# Editing a nanobody against 8-oxo-dGTP diphosphatase

This site on 8-oxo-dGTP diphosphatase from Desulfonatronovibrio posed a problem of mixed chemistry. Nonpolar patches lay among both acidic and basic side chains, so a binder had to cover greasy surface while finding partners for the charges it shielded from water. All structures and binding outcomes here were computational predictions, and none was measured.

Target sequence: MEWIKVAAGIVVKESLVLIVKRPPGKTLAGFWEFPGGKAEPGESVENALKRELQEEISIKPVDFWLWTSIKKSYDHINAHVHFFIVNSFEGQVHSREKQELIWIHPADINEKDFLPADREILKKVVHIL

Starting nanobody: QVQLVESGGGLVQPGGSLRLSCAASGFSITDYVMYWVRQAPGKGPEWLSHMNGDDGSTKYTDSVKGRFTISRDNAKNTLYLQMNSLKPDDTAVYYCVAAGGLKLDIEYWGQGTQVTVSS

Co-folded model of the target and the binder:
Amino acid sequence: MEWIKVAAGIVVKESLVLIVKRPPGKTLAGFWEFPGGKAEPGESVENALKRELQEEISIKPVDFWLWTSIKKSYDHINAHVHFFIVNSFEGQVHSREKQELIWIHPADINEKDFLPADREILKKVVHIL
Amino acid sequence: QVQLVESGGGLVQPGGSLRLSCAASGFSITDYVMYWVRQAPGKGPEWLSHMNGDDGSTKYTDSVKGRFTISRDNAKNTLYLQMNSLKPDDTAVYYCVAAGGLKLDIEYWGQGTQVTVSS
Repeated sequence: MEWIKVAAGIVVKESLVLIVKRPPGKTLAGFWEFPGGKAEPGESVENALKRELQEEISIKPVDFWLWTSIKKSYDHINAHVHFFIVNSFEGQVHSREKQELIWIHPADINEKDFLPADREILKKVVHIL
Repeated sequence: QVQLVESGGGLVQPGGSLRLSCAASGFSITDYVMYWVRQAPGKGPEWLSHMNGDDGSTKYTDSVKGRFTISRDNAKNTLYLQMNSLKPDDTAVYYCVAAGGLKLDIEYWGQGTQVTVSS
């Protein structure tokens, strides 16, 4: 089975993280998540992170690194989600896909409103900021 | 292989009740956000209610809040929708949807079951 690579960015500013609300018409609309998405065929997870952050919120990550990853298998789908800490970036954050954006301390995030797949990571992020 | 099979639809008079079932196979409903969605003739889909797989917490859209109840039986891997105080406006095809997949936008849809509320 092929592992589908996914990149997610934990964009940090002054001890806050950026979260986005999935817009109407998308799967799991209304849940909050870290911005990111699936790598394209032949695309590295680092390049997927850069592309997704530009496409979703108009930023270019500058000081960033892979923090942790999660592998999960469903039936015929193997997903490997790579979580990057983005410590600095160029550009001004704004929504390009009609999603809500908020800067929030991780401890203030209501877990039940957060994407279920990301909740484990959310708990860990609280401890590193 | 993933499969969702709805049942329990039918013809009912206004004020009546129906219970819809969605039997899932090929995955555990506790791993997904499970939804009930309906589509009335000539309208777009309306996402009525969901249940989070991990803790069973629920949300409802205003049009069904207080009348419809989403529930599940994890041992049977089955999702339910109890529909009370049915109105003609509730007439639609009702779908069970499993959503998940770690940002992969994975959705599995059942075939739907028709609910018709008419005197």

Residues are numbered sequentially along each chain, not by an antibody scheme. Every edit was made in the binder, and each variant was built on and compared with the best design so far.

## G101E

Binder G101, in CDR3, only grazed target Y74. Glutamate here was predicted to be harmless but no better, and was not kept. It hydrogen-bonded to Y74 and packed against target P116 and A117, with a backbone hydrogen bond to A117. Binder L102 lost contact with target V81, which may have offset these gains.

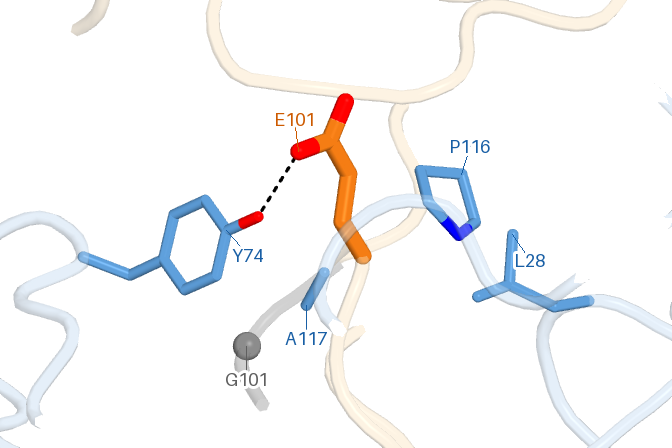
G101E near target L28, Y74, P116 and A117, with the old binder laid onto the new pose, the old residue gray, the new orange and the target's residues blue. Only one of the repeated predictions is pictured each time, with dashes for its possible hydrogen bonds; the text counts only contacts that most of the models share.

## G100K

The neighbouring G100 lay lightly against target T27 and L28. With lysine, the variant was far less likely to bind, by the model, and was dropped. No reliable pose emerged, so contacts could not explain the loss.

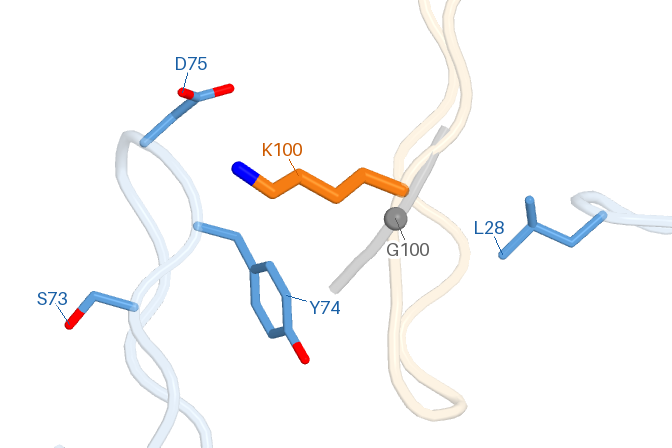
G100K with target L28, S73, Y74 and D75.

## N52T

In CDR2, N52 packed against target F31. The threonine variant outperformed the starting design in silico and became the best design so far. T52 touched both F31 and target P116, and binder D55 gained a salt bridge to target R119, although L102 left target K72. A more compact residue may have let the loop settle closer to the arginine.

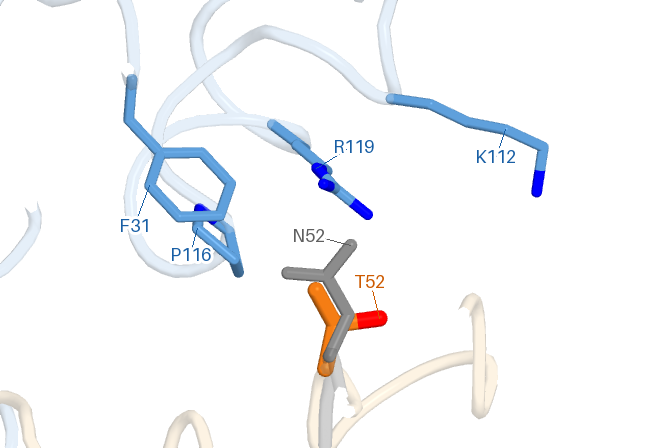
N52T with target F31, K112, P116 and R119.

## L102G

L102 in CDR3 rested on target V81 and A117. Removing its side chain was predicted to strengthen binding, and the edit was carried forward. Glycine merely brushed target R22, Y74, L115 and A117. Binder L104 gained packing on target A79, while binder Y32 lost its packing on Y74. Glycine's backbone freedom perhaps helped the loop seat itself.

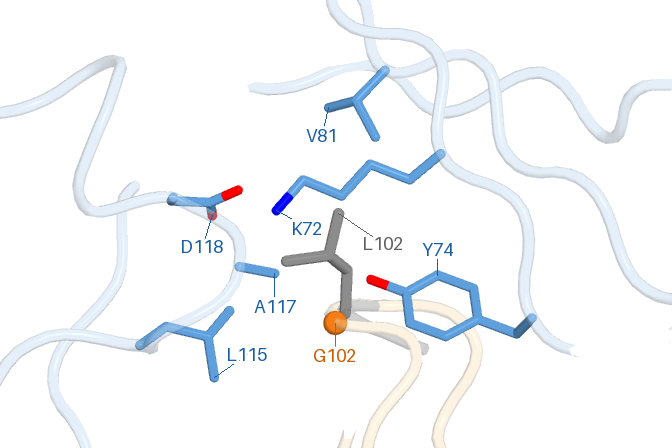
L102G with target K72, Y74, V81, L115, A117 and D118.

## S57D

S57 in CDR2 made only faint contact with target K112. Aspartate was predicted to be helpful, and this variant became the best design so far. D57 packed against K112 and formed a salt bridge with it, probably giving the lysine a charged partner that serine could not supply.

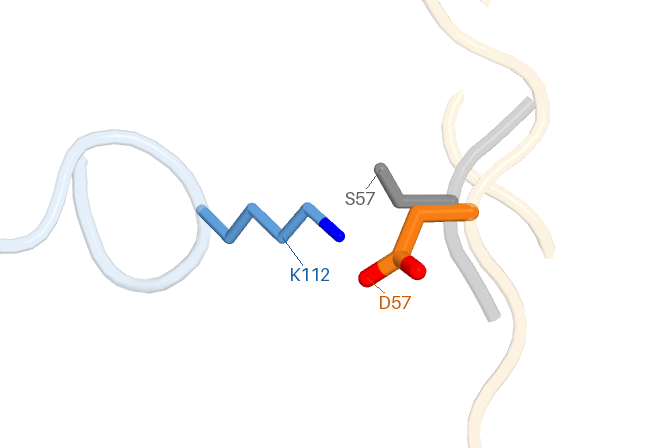
S57D beside target K112.

## T52S

T52 was packing against target F31. The serine variant performed about equally in silico, so threonine stayed. S52 had only slight contact with F31 and target R119. Threonine's methyl group thus seemed dispensable, suggesting that its advantage over asparagine lay in the small hydroxyl-bearing shape it shares with serine.

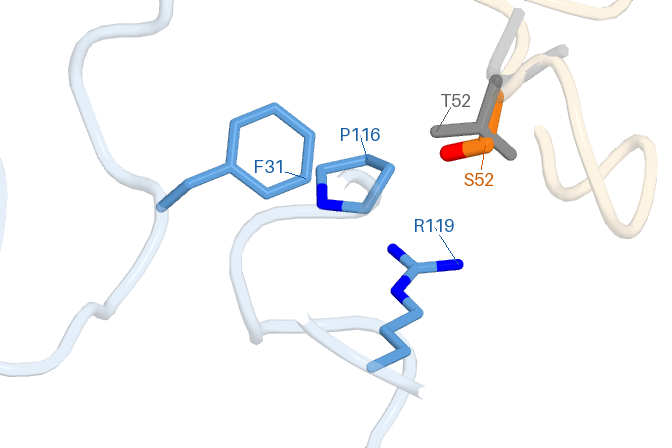
T52S with target F31, P116 and R119.

## D54W

D54 in CDR2 formed a salt bridge with target R119. Tryptophan was predicted to weaken binding greatly and was rejected. Its ring packed on target P116 and R119, but this apparently could not replace the charge pair.

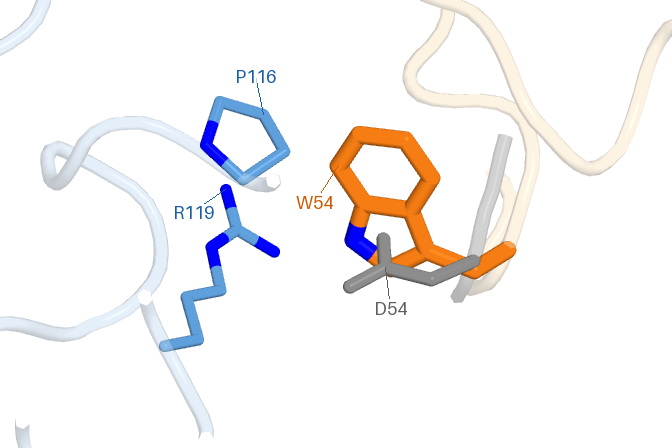
D54W with target P116 and R119.

## G100L

G100 now just skimmed target L28. The leucine variant badly underperformed in silico and was discarded. L100 packed against target Y74 and I77, while binder I106 lost its contact with Y74. Since both a charged and a nonpolar replacement fared poorly, the loop probably needed glycine's small size or backbone angles here.

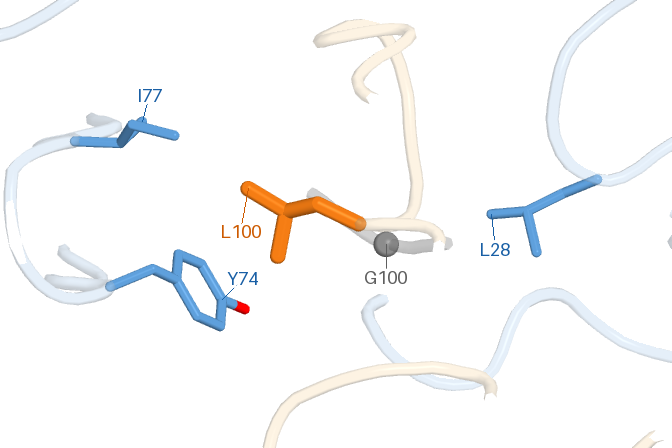
G100L with target L28, Y74 and I77.

## G101R

G101 still had only a glancing contact with target Y74. Arginine was predicted to be harmful, and glycine stayed. Like glutamate, it packed on target P116 and A117 and made a backbone hydrogen bond to A117. It also hydrogen-bonded to the P116 backbone, but brought positive charge close to target K72. That repulsion could explain why the base cost something when the acid had not.

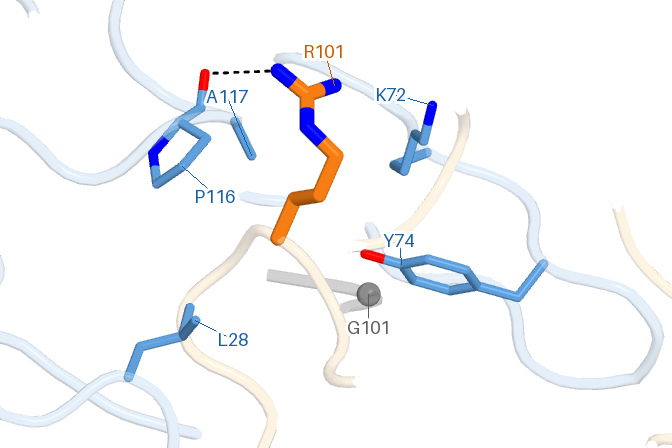
G101R near target L28, K72, Y74, P116 and A117, with the old binder laid onto the new pose.

## K103D

K103 in CDR3 packed on target V6, G36 and G37, formed a salt bridge with E33 and hydrogen-bonded to the F34 backbone. Reversing its charge made the variant less likely to bind, by the model, so lysine was retained. D103 still touched V6 and G37, but lost both polar links and placed an acid near E33. A new hydrogen bond from the binder's G102 backbone to target R22 apparently did not compensate.

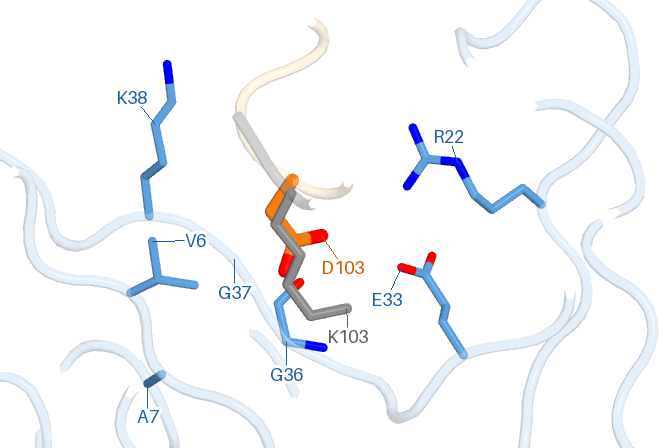
K103D with target V6, A7, R22, E33, G36, G37 and K38.

## G102V

G102 sat loosely among target R22, Y74, L115 and A117. Valine was predicted to be very harmful and was not adopted. It packed on target V81 and A117, much as leucine had, so the contacts alone did not explain the loss. Its branching next to the backbone may have strained the loop.

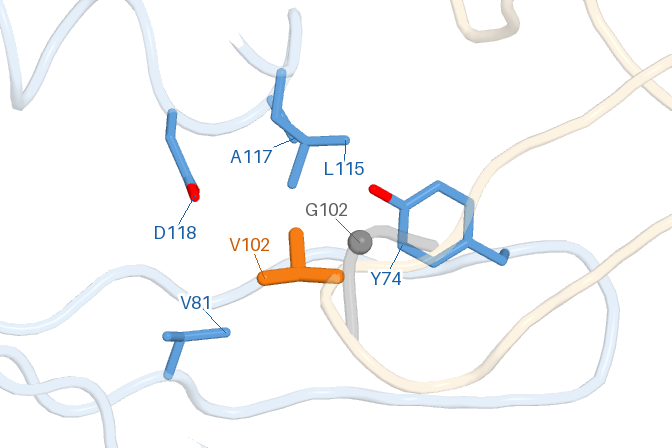
G102V with target Y74, V81, L115, A117 and D118.

## E107S

E107 in CDR3 hydrogen-bonded to target T27. By the model, the serine variant was much less likely to bind, and it was set aside. The shorter side chain hardly reached T27, and binder D57 lost its salt bridge to target K112. A loss in another loop suggested that E107 helped hold the whole binder in position.

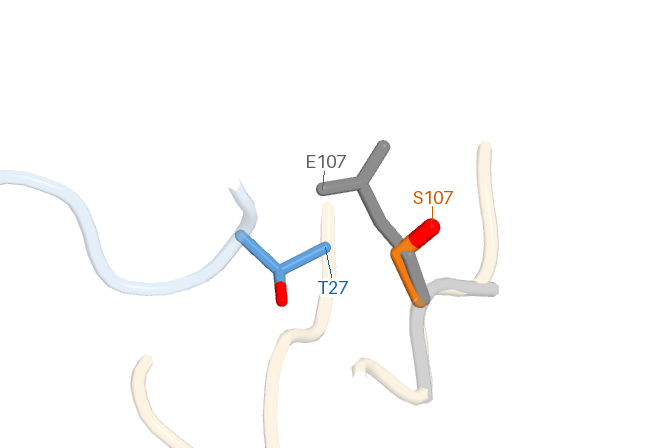
E107S beside target T27.

## D55P

D55 in CDR2 was salt-bridged to target R119. The proline variant underperformed in silico, so aspartate remained. P55 scarcely touched the arginine. Losing the charge pair was the likely cost, though proline could also have distorted the turn.

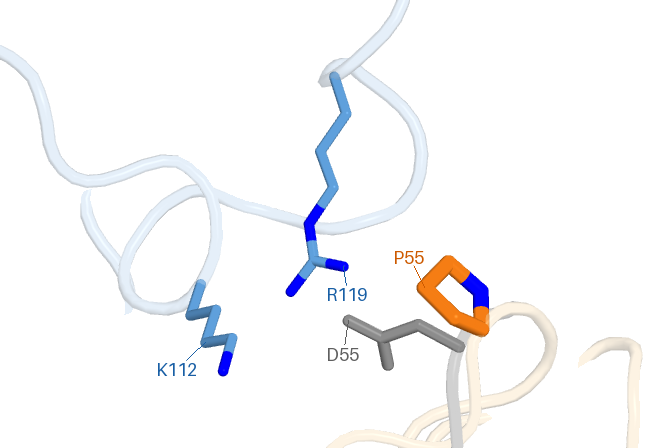
D55P with target K112 and R119.

## G102P

G102, with its light contacts to target R22, Y74, L115 and A117, was next changed to proline. This was predicted to weaken binding and was not kept. P102 only brushed Y74 and A117, while binder T52 gained packing on target P116. Proline's ring restricts the backbone, so the result fitted a need for flexibility.

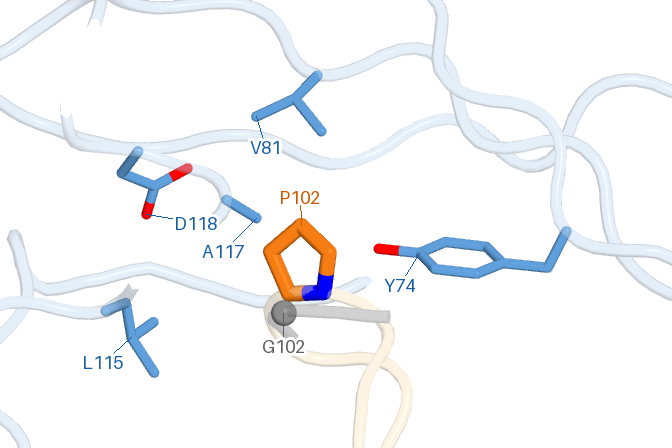
G102P with target Y74, V81, L115, A117 and D118.

## Y32F

Y32 in CDR1 hydrogen-bonded to target D75. Removing its hydroxyl was predicted to be harmless, without a gain, and tyrosine stayed. F32 packed on target Y74, and binder K103 gained contact with target A8. The new packing may have balanced the lost hydrogen bond.

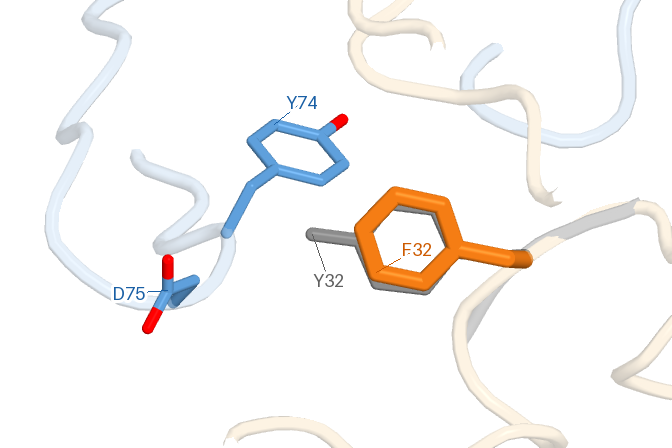
Y32F with target Y74 and D75.

## G102F

Phenylalanine replaced G102 and its faint contacts with target R22, Y74, L115 and A117. The variant underperformed in silico and was dropped. The ring packed widely, on target V6, V81, F83, A117 and D118, yet glycine was still preferred. Because this large residue cost less than valine, backbone conformation seemed a better explanation than bulk alone.

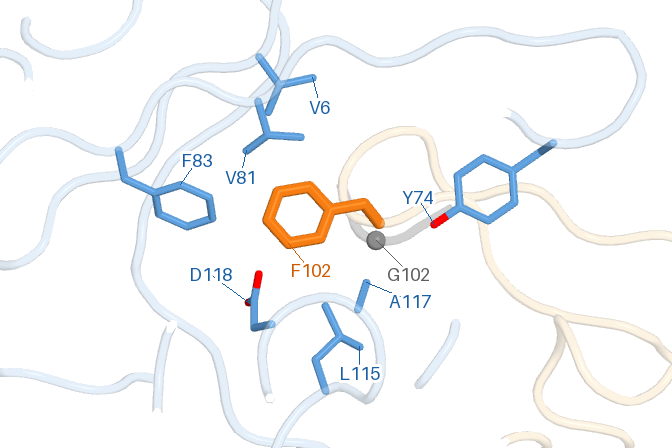
G102F with target V6, Y74, V81, F83, L115, A117 and D118.

## The resulting design

The best design overall carried N52T/S57D/L102G. It far outperformed the starting nanobody in silico, although its predicted interface was only moderately confident.

Final sequence: QVQLVESGGGLVQPGGSLRLSCAASGFSITDYVMYWVRQAPGKGPEWLSHMTGDDGDTKYTDSVKGRFTISRDNAKNTLYLQMNSLKPDDTAVYYCVAAGGGKLDIEYWGQGTQVTVSS

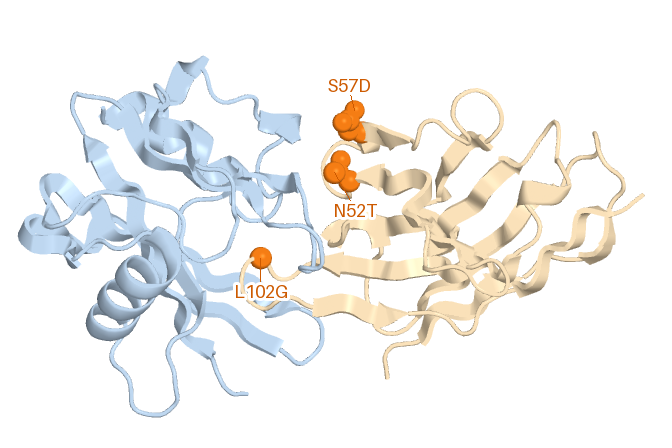
The final complex, with the target pale blue, the binder pale orange and the side chains that differ from the start as orange spheres.

## What this target wants from a binder

The predictions favored an acidic CDR2, with binder D54 and D55 facing target R119 and D57 facing K112, and a small threonine or serine at position 52 near target F31. In CDR3, they favored lysine at 103 to pair with target E33, glutamate at 107 to reach T27, and glycine at 100 and 102. Position 101 tolerated glycine or glutamate, and position 32 either tyrosine or phenylalanine.

Other modelled contacts were never tested by an edit. Binder V33, A99, L104 and I106 covered target surface that included L28, F31, I4, A79 and I77. Binder K59 paired with target D113, D105 with R22 and K26, and Y108 hydrogen-bonded to D75.

The predictions argued against giving up the tested salt bridges, shortening E107, placing like charges near target E33 or K72, and adding side chains at binder positions 100 and 102, even ones that made new nonpolar contacts.